# A nanobody against a DUF2750 protein

The surface covered by this nanobody combined an exposed stretch of β-strands, carrying aromatic, polar and acidic side chains, with neighbouring loops, one of them rich in proline. It belonged to a DUF2750 domain-containing protein from Flavobacteriaceae. All structures and outcomes here were computed, and none came from an assay.

Target sequence: MKVFYTNYATDKGIDSENAIEIDTQSVVDIFLDLVDSEDSFLGLVDENNNVIQFSNEENQWLLDIPNPPNFKNMQAYLKDTECLNLIVEILNKNKIKTNMKLYEVNIMEETLSEVLERKG

Starting nanobody: QVQLQESGGGLVQAGGSLRLSCAASGNTSDLYLMGWYRQAPGKEREFVAAINRYGTTYYADSVKGRFTISRDNAKNTVYLQMNSLKPEDTAVYYCASFSEDYWGQGTQVTVSS

Modelled complex:
């Protein structure tokens, strides 16, 4: 499974178009560096080009599973530890899958926070 | 507030290339999906391409393989590389922040035969 990321605190990263395979511990080390780096992100790409992305949004992480060319993404807000556990699980199983509750978001028209307010 | 400013439009011969830029300013930390609409005279605005915060790209079928959208988050700028241009690509191109409903004033692209 390939990884891409941007660490805005260090200006280091791997562009998504140049995603590379690295060992699980190296991915964990990258993620831990992103925890203190607001707006930074990490993504995983499987062999079928399915993507799962994690963005540091100040007090929480946005989990985002895009579905191009479809604009209906599956999203959730996560804590740091939930992101790390999911990343390790995905890498160990070599499969982008989770039992977490995800929400469908039309990214052309709305945000996850708006979806959650509507459902509340 | 967010302001979007397009640049890079112009006149080009068919088969040629142009690169559009869209610089975002203001409170840009919340922008997730950015990209481009276009509108030809007498036609409805149509989606061209989009890129999310992390680099996932989306393309209209009419431009797929010819146009490439990219993003420089450090500069809060989105680019549209347009190759193999056709007269049918002639339009005003608008940068947009889709879910937040911000868009620019547009830049003219004219492709001559």
């Amino acid at each position: 499974m390939k990884v891409f990321y941007t660490n805005y605190a260090t200006d280091k990263g791997i562009d998504s178009e140049n995603a590379i395979e690295i060992d699980t511990q190296s991915v964990v080390d990258i993620f831990l560096d992103l925890v203190d780096s607001e707006d930074s992100f990490l993504g995983l790409v499987d062999e079928n080009n399915n993507v799962i992305q994690f963005s540091n949004e100040e007090n929480q992480w946005l989990l985002d599973i895009p579905n191009p060319p479809n604009f209906k993404n599956m999203q959730a807000y996560l804590k740091d530890t939930e992101c790390l556990n999911l990343i390790v699980e995905i890498l160990n199983k070599n499969k982008i899958k989770t039992n977490m509750k995800l929400y469908e978001v039309n990214i052309m028209e709305e945000t996850l926070s708006e979806v959650l307010e509507r459902k509340g | 507030q967010v302001q979007l400013q397009e640049s890079g439009g112009g006149l080009v011969q068919a088969g040629g290339s142009l690169r559009l830029s869209c610089a975002a300013s203001g409170n840009t930390s919340d922008l997730y999906l950015m990209g481009w609409y276009r509108q030809a005279p007498g036609k409805e605005r149509e989606f061209v391409a989009a890129i999310n915060r992390y680099g996932t790209t989306y393309y209209a079928d009419s431009v797929k393989g010819r146009f490439t959208i990219s993003r420089d988050n450090a500069k809060n700028t989105v680019y549209l590389q347009m190759n193999s241009l056709k007269p049918e690509d002639t339009a005003v191109y608008y940068c947009a922040s889709f879910s937040e409903d911000y868009w620019g004033q547009g830049t003219q692209v004219t492709v001559s035969s």

Numbering is sequential along each chain and follows no antibody scheme. Substitutions are always in the binder, and each variant was made from, and compared with, the best design so far.

## CDR2 on the strands, CDR3 on the Met108 loop

Tyr54Trp + Thr57Met left the score essentially unchanged and was not kept. In CDR2, Tyr54 had lain against the target's Phe41, Gln53, Ser55 and Asp64, hydrogen bonding to Ser55. Tryptophan lost that bond but reached the target's Phe4 and Pro66 and made a backbone hydrogen bond with its Ser16. Binder position 57 only grazed the target either way, while the binder's Arg53 lost a salt bridge to the target's Asp39. Gains and losses may have cancelled.

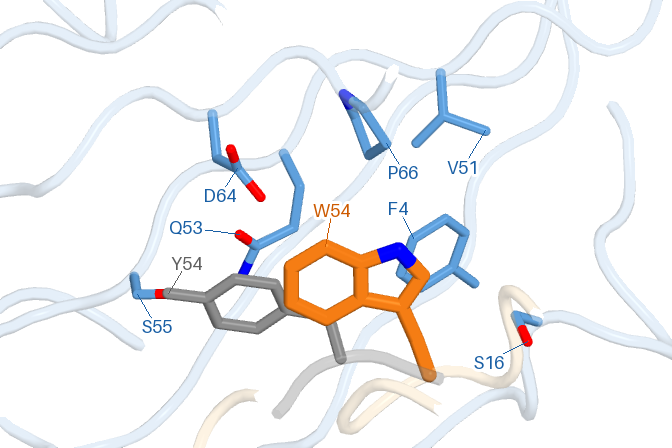
Tyr54Trp, with the old side chain in gray, the new in orange and target residues, including Phe4, Gln53, Ser55 and Asp64, in blue. These views use one predicted model apiece and draw its polar contacts as dashes; the discussion ignores those that don't recur across predictions.

Phe98Asp was predicted to bind far more weakly. The CDR3 phenylalanine had rested on the target's Met108, and with aspartate the complex could not be modelled reliably. A short, charged side chain probably made a poor cover for methionine, especially in a target loop that also carried Glu109 and Glu110.

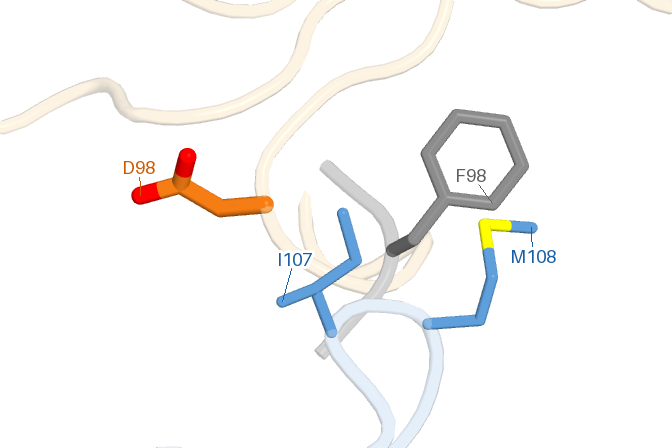
Phe98Asp beside the target's Ile107 and Met108.

Tyr32Glu + Tyr54Phe + Tyr58Val was far inferior by the score, with no dependable binding geometry. In CDR1, Tyr32 had hydrogen bonded to the target's Asp64 and Asn73, and in CDR2, Tyr58 had covered the target's Pro68, Pro69, Phe71 and Ile107. The variant removed both rings and the hydroxyl of Tyr54, and introduced an acid where Asp64 might repel it. Which change mattered most could not be separated.

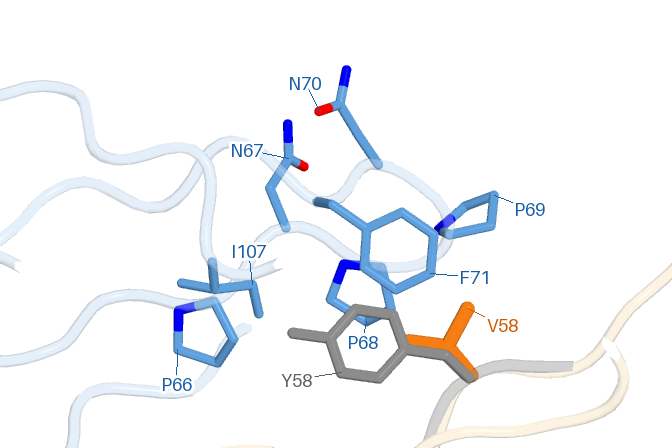
Tyr58Val laid onto the earlier design's pose, with the target's Pro68, Pro69, Phe71 and Ile107.

Phe98His was expected to be a weaker binder. Its placement was also uncertain, although the penalty was smaller than with aspartate. Histidine retains a flat ring but is more polar than phenylalanine, so both results suggested that the target's Met108 preferred a hydrophobic partner.

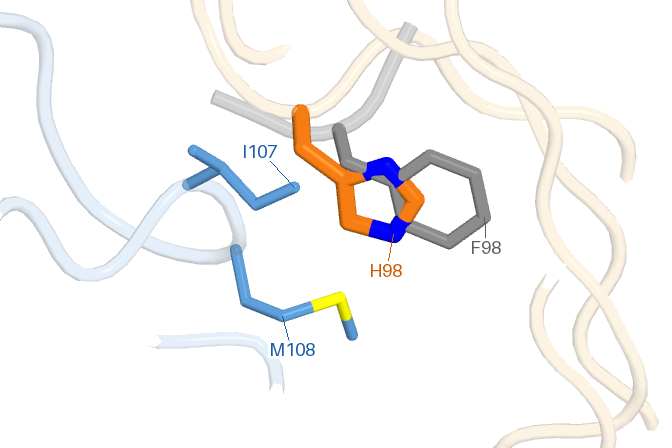
Phe98His near the target's Ile107 and Met108.

Tyr54Phe + Gly55Tyr + Ser99Trp was predicted to bind much more weakly. The binder's Gly55 had just brushed the target's Ser16, and its Ser99 had sat against the target's Glu109 and Glu110. Large rings at these two small positions may have crowded the interface, while phenylalanine could not supply Tyr54's side-chain hydrogen bond. No trustworthy model emerged to distinguish these explanations.

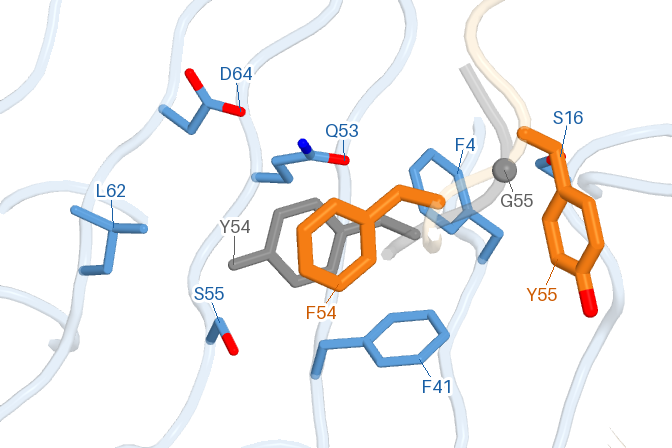
Tyr54Phe + Gly55Tyr, with target residues including Ser16, Phe41, Gln53 and Ser55.

Ser99Pro was far superior by the score and became the best design so far. Proline lay against the target's Glu109 and Glu110, as serine had. Elsewhere, the framework residue Tyr37 gained contact with the target's Met108, and the binder's Tyr58 lost contact with the target's Ile107. That modest exchange hardly explained so large a gain. Proline restricts the backbone, and it may have held CDR3 in a shape suited to this loop.

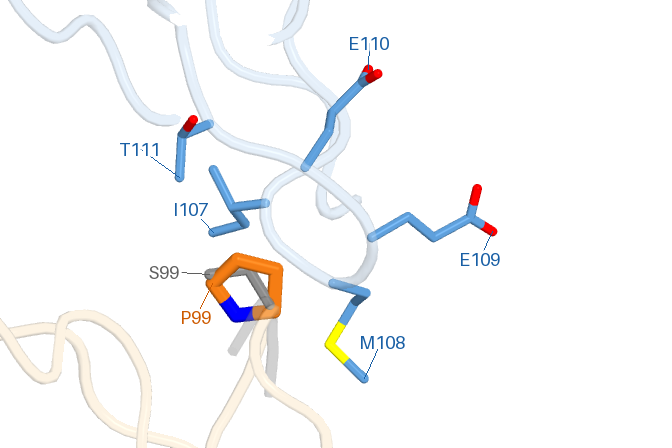
Ser99Pro beside the target loop from Ile107 to Thr111.

## Around the target's Asp39, Asp64 and proline-rich loop

Asp30Ser + Asn52Asp + Arg53Lys was predicted to bind more tightly, and all three substitutions were carried forward. In CDR1, Asp30 had placed a negative charge near the target's Asp39, whereas serine settled against that residue. In CDR2, lysine kept arginine's hydrogen bond to the target's Ser55 but gave up its contacts with Asp39, and position 52 still only skimmed the target's Gln53. The framework's Asn73 also gained packing against the target's Tyr8. Relief of charge repulsion was a plausible cause, though no substitution was tested alone.

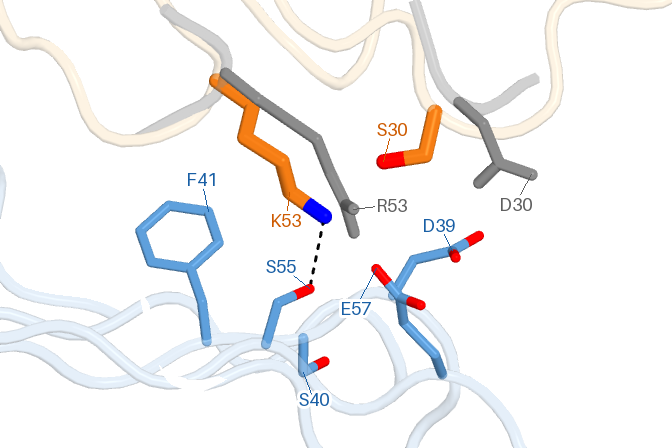
Arg53Lys + Asp30Ser, with the target's Asp39, Ser55 and Glu57.

Ala50Asn + Tyr54Phe + Tyr58Glu was expected to be a much weaker binder and yielded no convincing complex. The binder's Ala50 had sat at the edge of the target's Phe71, and its Tyr58 had covered Pro68, Pro69 and Phe71. Polar and charged replacements probably suited this nonpolar patch poorly. Tyr54Phe had again appeared in a large loss, but always in company, so its own effect remained unknown.

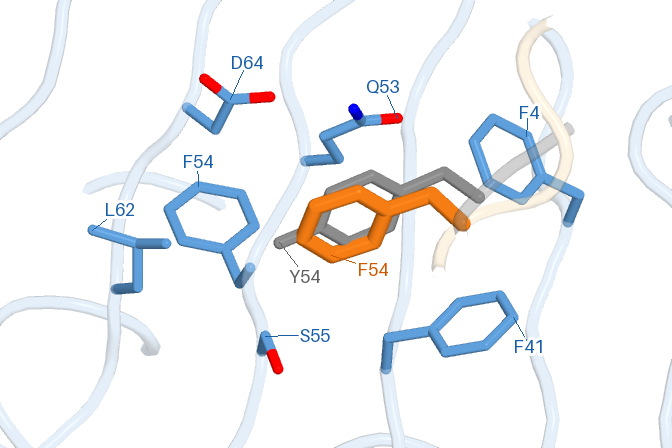
Tyr54Phe among target residues including Phe41, Gln53, Ser55 and Asp64.

Ser30Gly + Tyr32Phe + Tyr54Trp scored about level with the best design so far and was set aside. Glycine lost serine's contact with the target's Asp39. Phe32 gave up the hydrogen bonds to the target's Asp64 and Asn73, but stayed on Ile107 and reached Leu62. Trp54 spread further across the strands and hydrogen bonded to the backbone of the target's Phe54. The binder's Lys53 gained a salt bridge to the target's Glu57, while its Asp52 bonded to Gln53 but approached the like-charged Asp64. These changes may have offset one another.

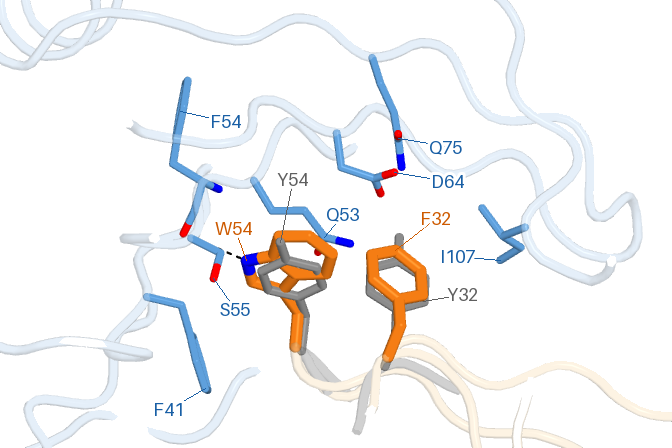
Tyr54Trp + Tyr32Phe, with the target's Phe41, Gln53, Phe54, Asp64 and Ile107.

## CDR3 at the glutamates, CDR1 and CDR2 on the strands

Pro99Lys was inferior by the score. Lysine might seem a natural partner for the target's Glu109 and Glu110, but it left them for Thr111 and formed no salt bridge. The framework contacts of Tyr37 with the target's Met108, and of Asn73 with the target's Tyr8, disappeared, although the binder's Ser29 gained contacts with Tyr8 and Asp39. Loop shape seemed to matter more here than complementary charge.

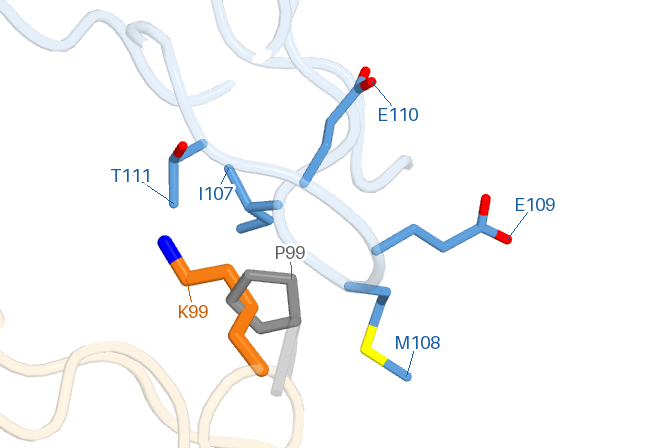
Pro99Lys, with the target's Glu109, Glu110 and Thr111.

Thr28Ile + Tyr32Phe was expected to be a stronger binder and became the best design so far. Position 28 made no lasting contact with the target before or after. Phe32 exchanged tyrosine's hydrogen bonds for packing against the target's Leu62 and Asp64, retaining Ile107. The binder's Ser29 gained a hydrogen bond to the target's Asp39, although its Asp52 drew close to Asp64. A nonpolar ring may have suited the space between leucine and isoleucine. However, Tyr32Phe had brought no net gain in the earlier combination, and Ile28 could have acted indirectly on CDR1.

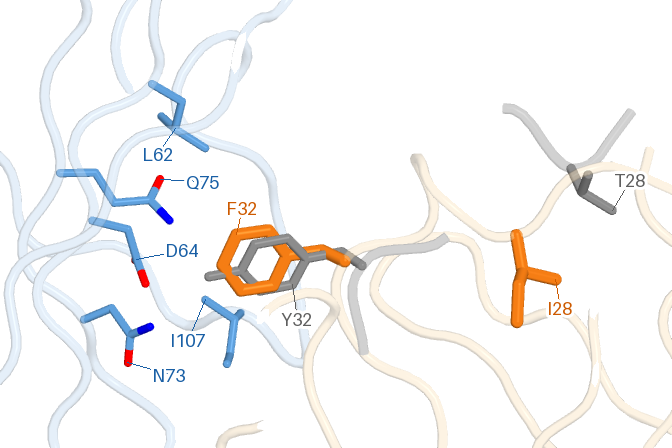
Tyr32Phe + Thr28Ile, with the target's Leu62, Asp64, Asn73 and Ile107.

Lys53Asp + Tyr54Met was predicted to bind far more weakly, and no reliable arrangement was found. The binder's Lys53 had hydrogen bonded to the target's Ser55 and paired with its Glu57. Aspartate reversed that charge beside an acidic surface, while methionine removed the ring that had covered the strands. Either could have been costly.

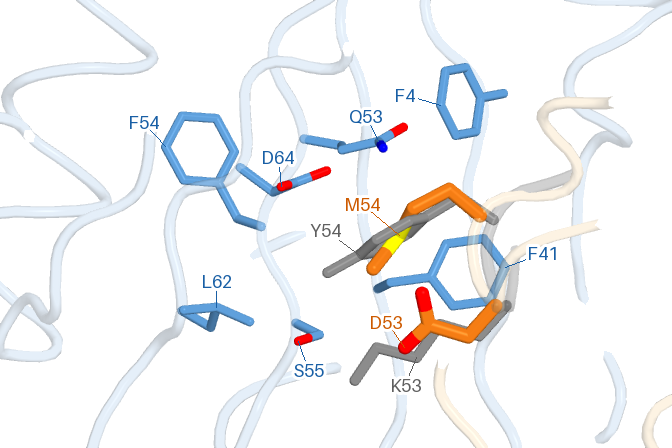
Tyr54Met + Lys53Asp laid onto the earlier design's pose, with the target's Phe41, Gln53, Ser55 and Asp64.

Tyr54His made no appreciable difference to the score, so tyrosine stayed. Histidine still lay on the target's Phe41, Gln53 and Ser55 and added Phe4, while losing Asp64. It hydrogen bonded to the target's Gln53 in place of Ser55 and Ser16. Together with the tryptophan variants, this suggested that the site accepted several rings able to donate a hydrogen bond.

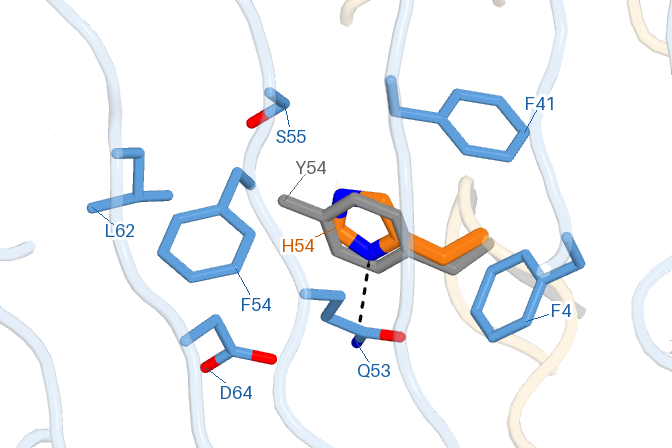
Tyr54His, with the target's Phe4, Phe41, Gln53 and Ser55.

## The Phe71 patch and the rim of the interface

Ser29Gly + Ser30Ala + Tyr58Phe was predicted to bind more weakly. Phe58 preserved tyrosine's contacts with the target's Pro68, Pro69 and Phe71, and position 30 remained marginal. Gly29, however, lost serine's hydrogen bond to the target's Asp39 and most of its contact with Tyr8. The binder's Lys53 left Ser55 and Glu57 for the backbone of Asp39, and the binder's Asn27 also bonded to Asp39. The disturbed polar network was a plausible cause, though an effect of the missing hydroxyl at 58 was not excluded.

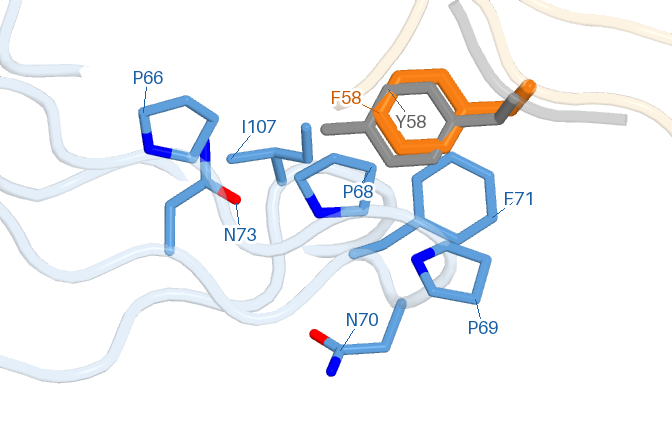
Tyr58Phe, with the target's Pro68, Pro69 and Phe71.

Phe32Tyr + Leu33Ile + Ala50Tyr was far inferior by the score. Tyr32 recovered its hydrogen bonds to the target's Asp64 and Asn73 but left Leu62, and Ile33 kept leucine's partners, the target's Phe71, Ile107 and Met108. Tyr50 pressed against Phe71 and Met108, while the framework residues Phe47 and Tyr37 lost their respective contacts with them. The bulky new ring may have displaced useful packing, though its effect was not isolated.

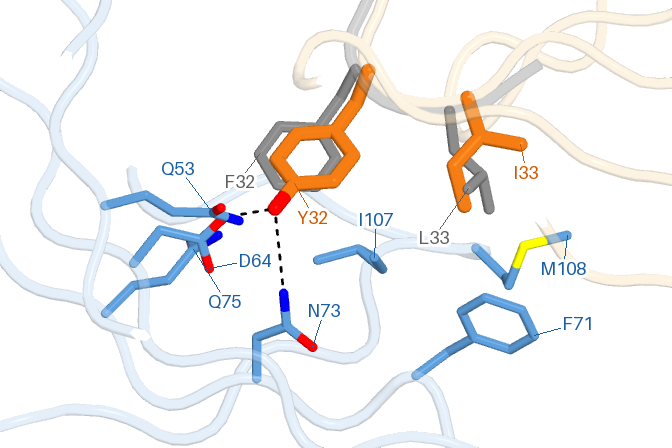
Phe32Tyr + Leu33Ile, with the target's Asp64, Phe71, Asn73, Ile107 and Met108.

Thr56Val was expected to bind about equally well and was not adopted. Valine, similar in shape to threonine, kept the contact with the target's Pro68 and added Pro66. The binder's Asp52 gained a hydrogen bond to the target's Gln53, while its Tyr54 lost contact with Asp64. The threonine hydroxyl appeared dispensable at this CDR2 position.

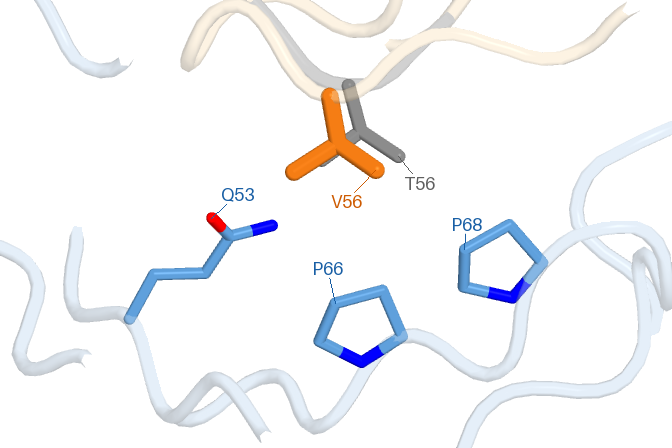
Thr56Val beside the target's Gln53, Pro66 and Pro68.

## The whole interface

The best design overall carried Thr28Ile + Asp30Ser + Tyr32Phe + Asn52Asp + Arg53Lys + Ser99Pro. It was predicted to bind far more tightly than the starting nanobody, with a confidently modelled interface.

Final nanobody: QVQLQESGGGLVQAGGSLRLSCAASGNISSLFLMGWYRQAPGKEREFVAAIDKYGTTYYADSVKGRFTISRDNAKNTVYLQMNSLKPEDTAVYYCASFPEDYWGQGTQVTVSS

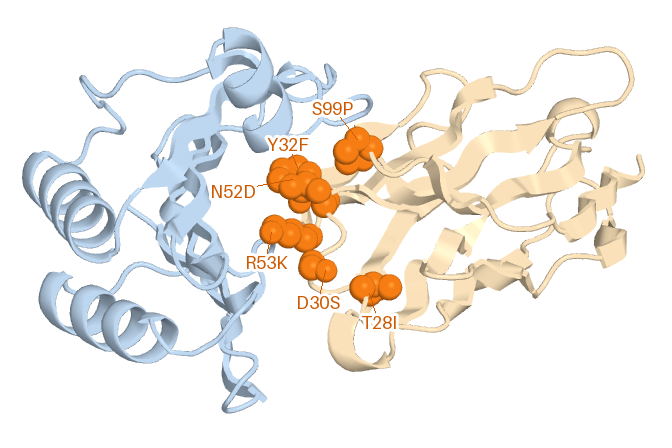
The whole final complex, with the target in pale blue, the binder in pale orange and side chains that differ from the start as orange spheres.

The predictions most clearly favored two features of CDR3: a hydrophobic ring at 98 against the target's Met108, and proline at 99 beside its Glu109 and Glu110. On the strands, they favored a hydrogen-bonding ring at binder position 54, with tyrosine, histidine and tryptophan performing similarly. Position 56 accepted threonine or valine.

Other preferences rested on combined substitutions and were less certain. They included phenylalanine at 32 by the target's Leu62 and Ile107, and tyrosine at 58 on its proline-rich loop. A small residue at 50 appeared to leave room for the binder's Leu33, Tyr37 and Phe47 to meet the target's Phe71 and Met108. Along the acidic edge, the models favored serines at 29 and 30 near the target's Asp39, and a positive residue at 53 near its Glu57.

The changes to avoid, by these predictions, were polar replacements at 98, lysine in place of proline at 99 and, more tentatively, acids at 30, 32, 53 or 58 and bulky rings at 50, 55 or 99.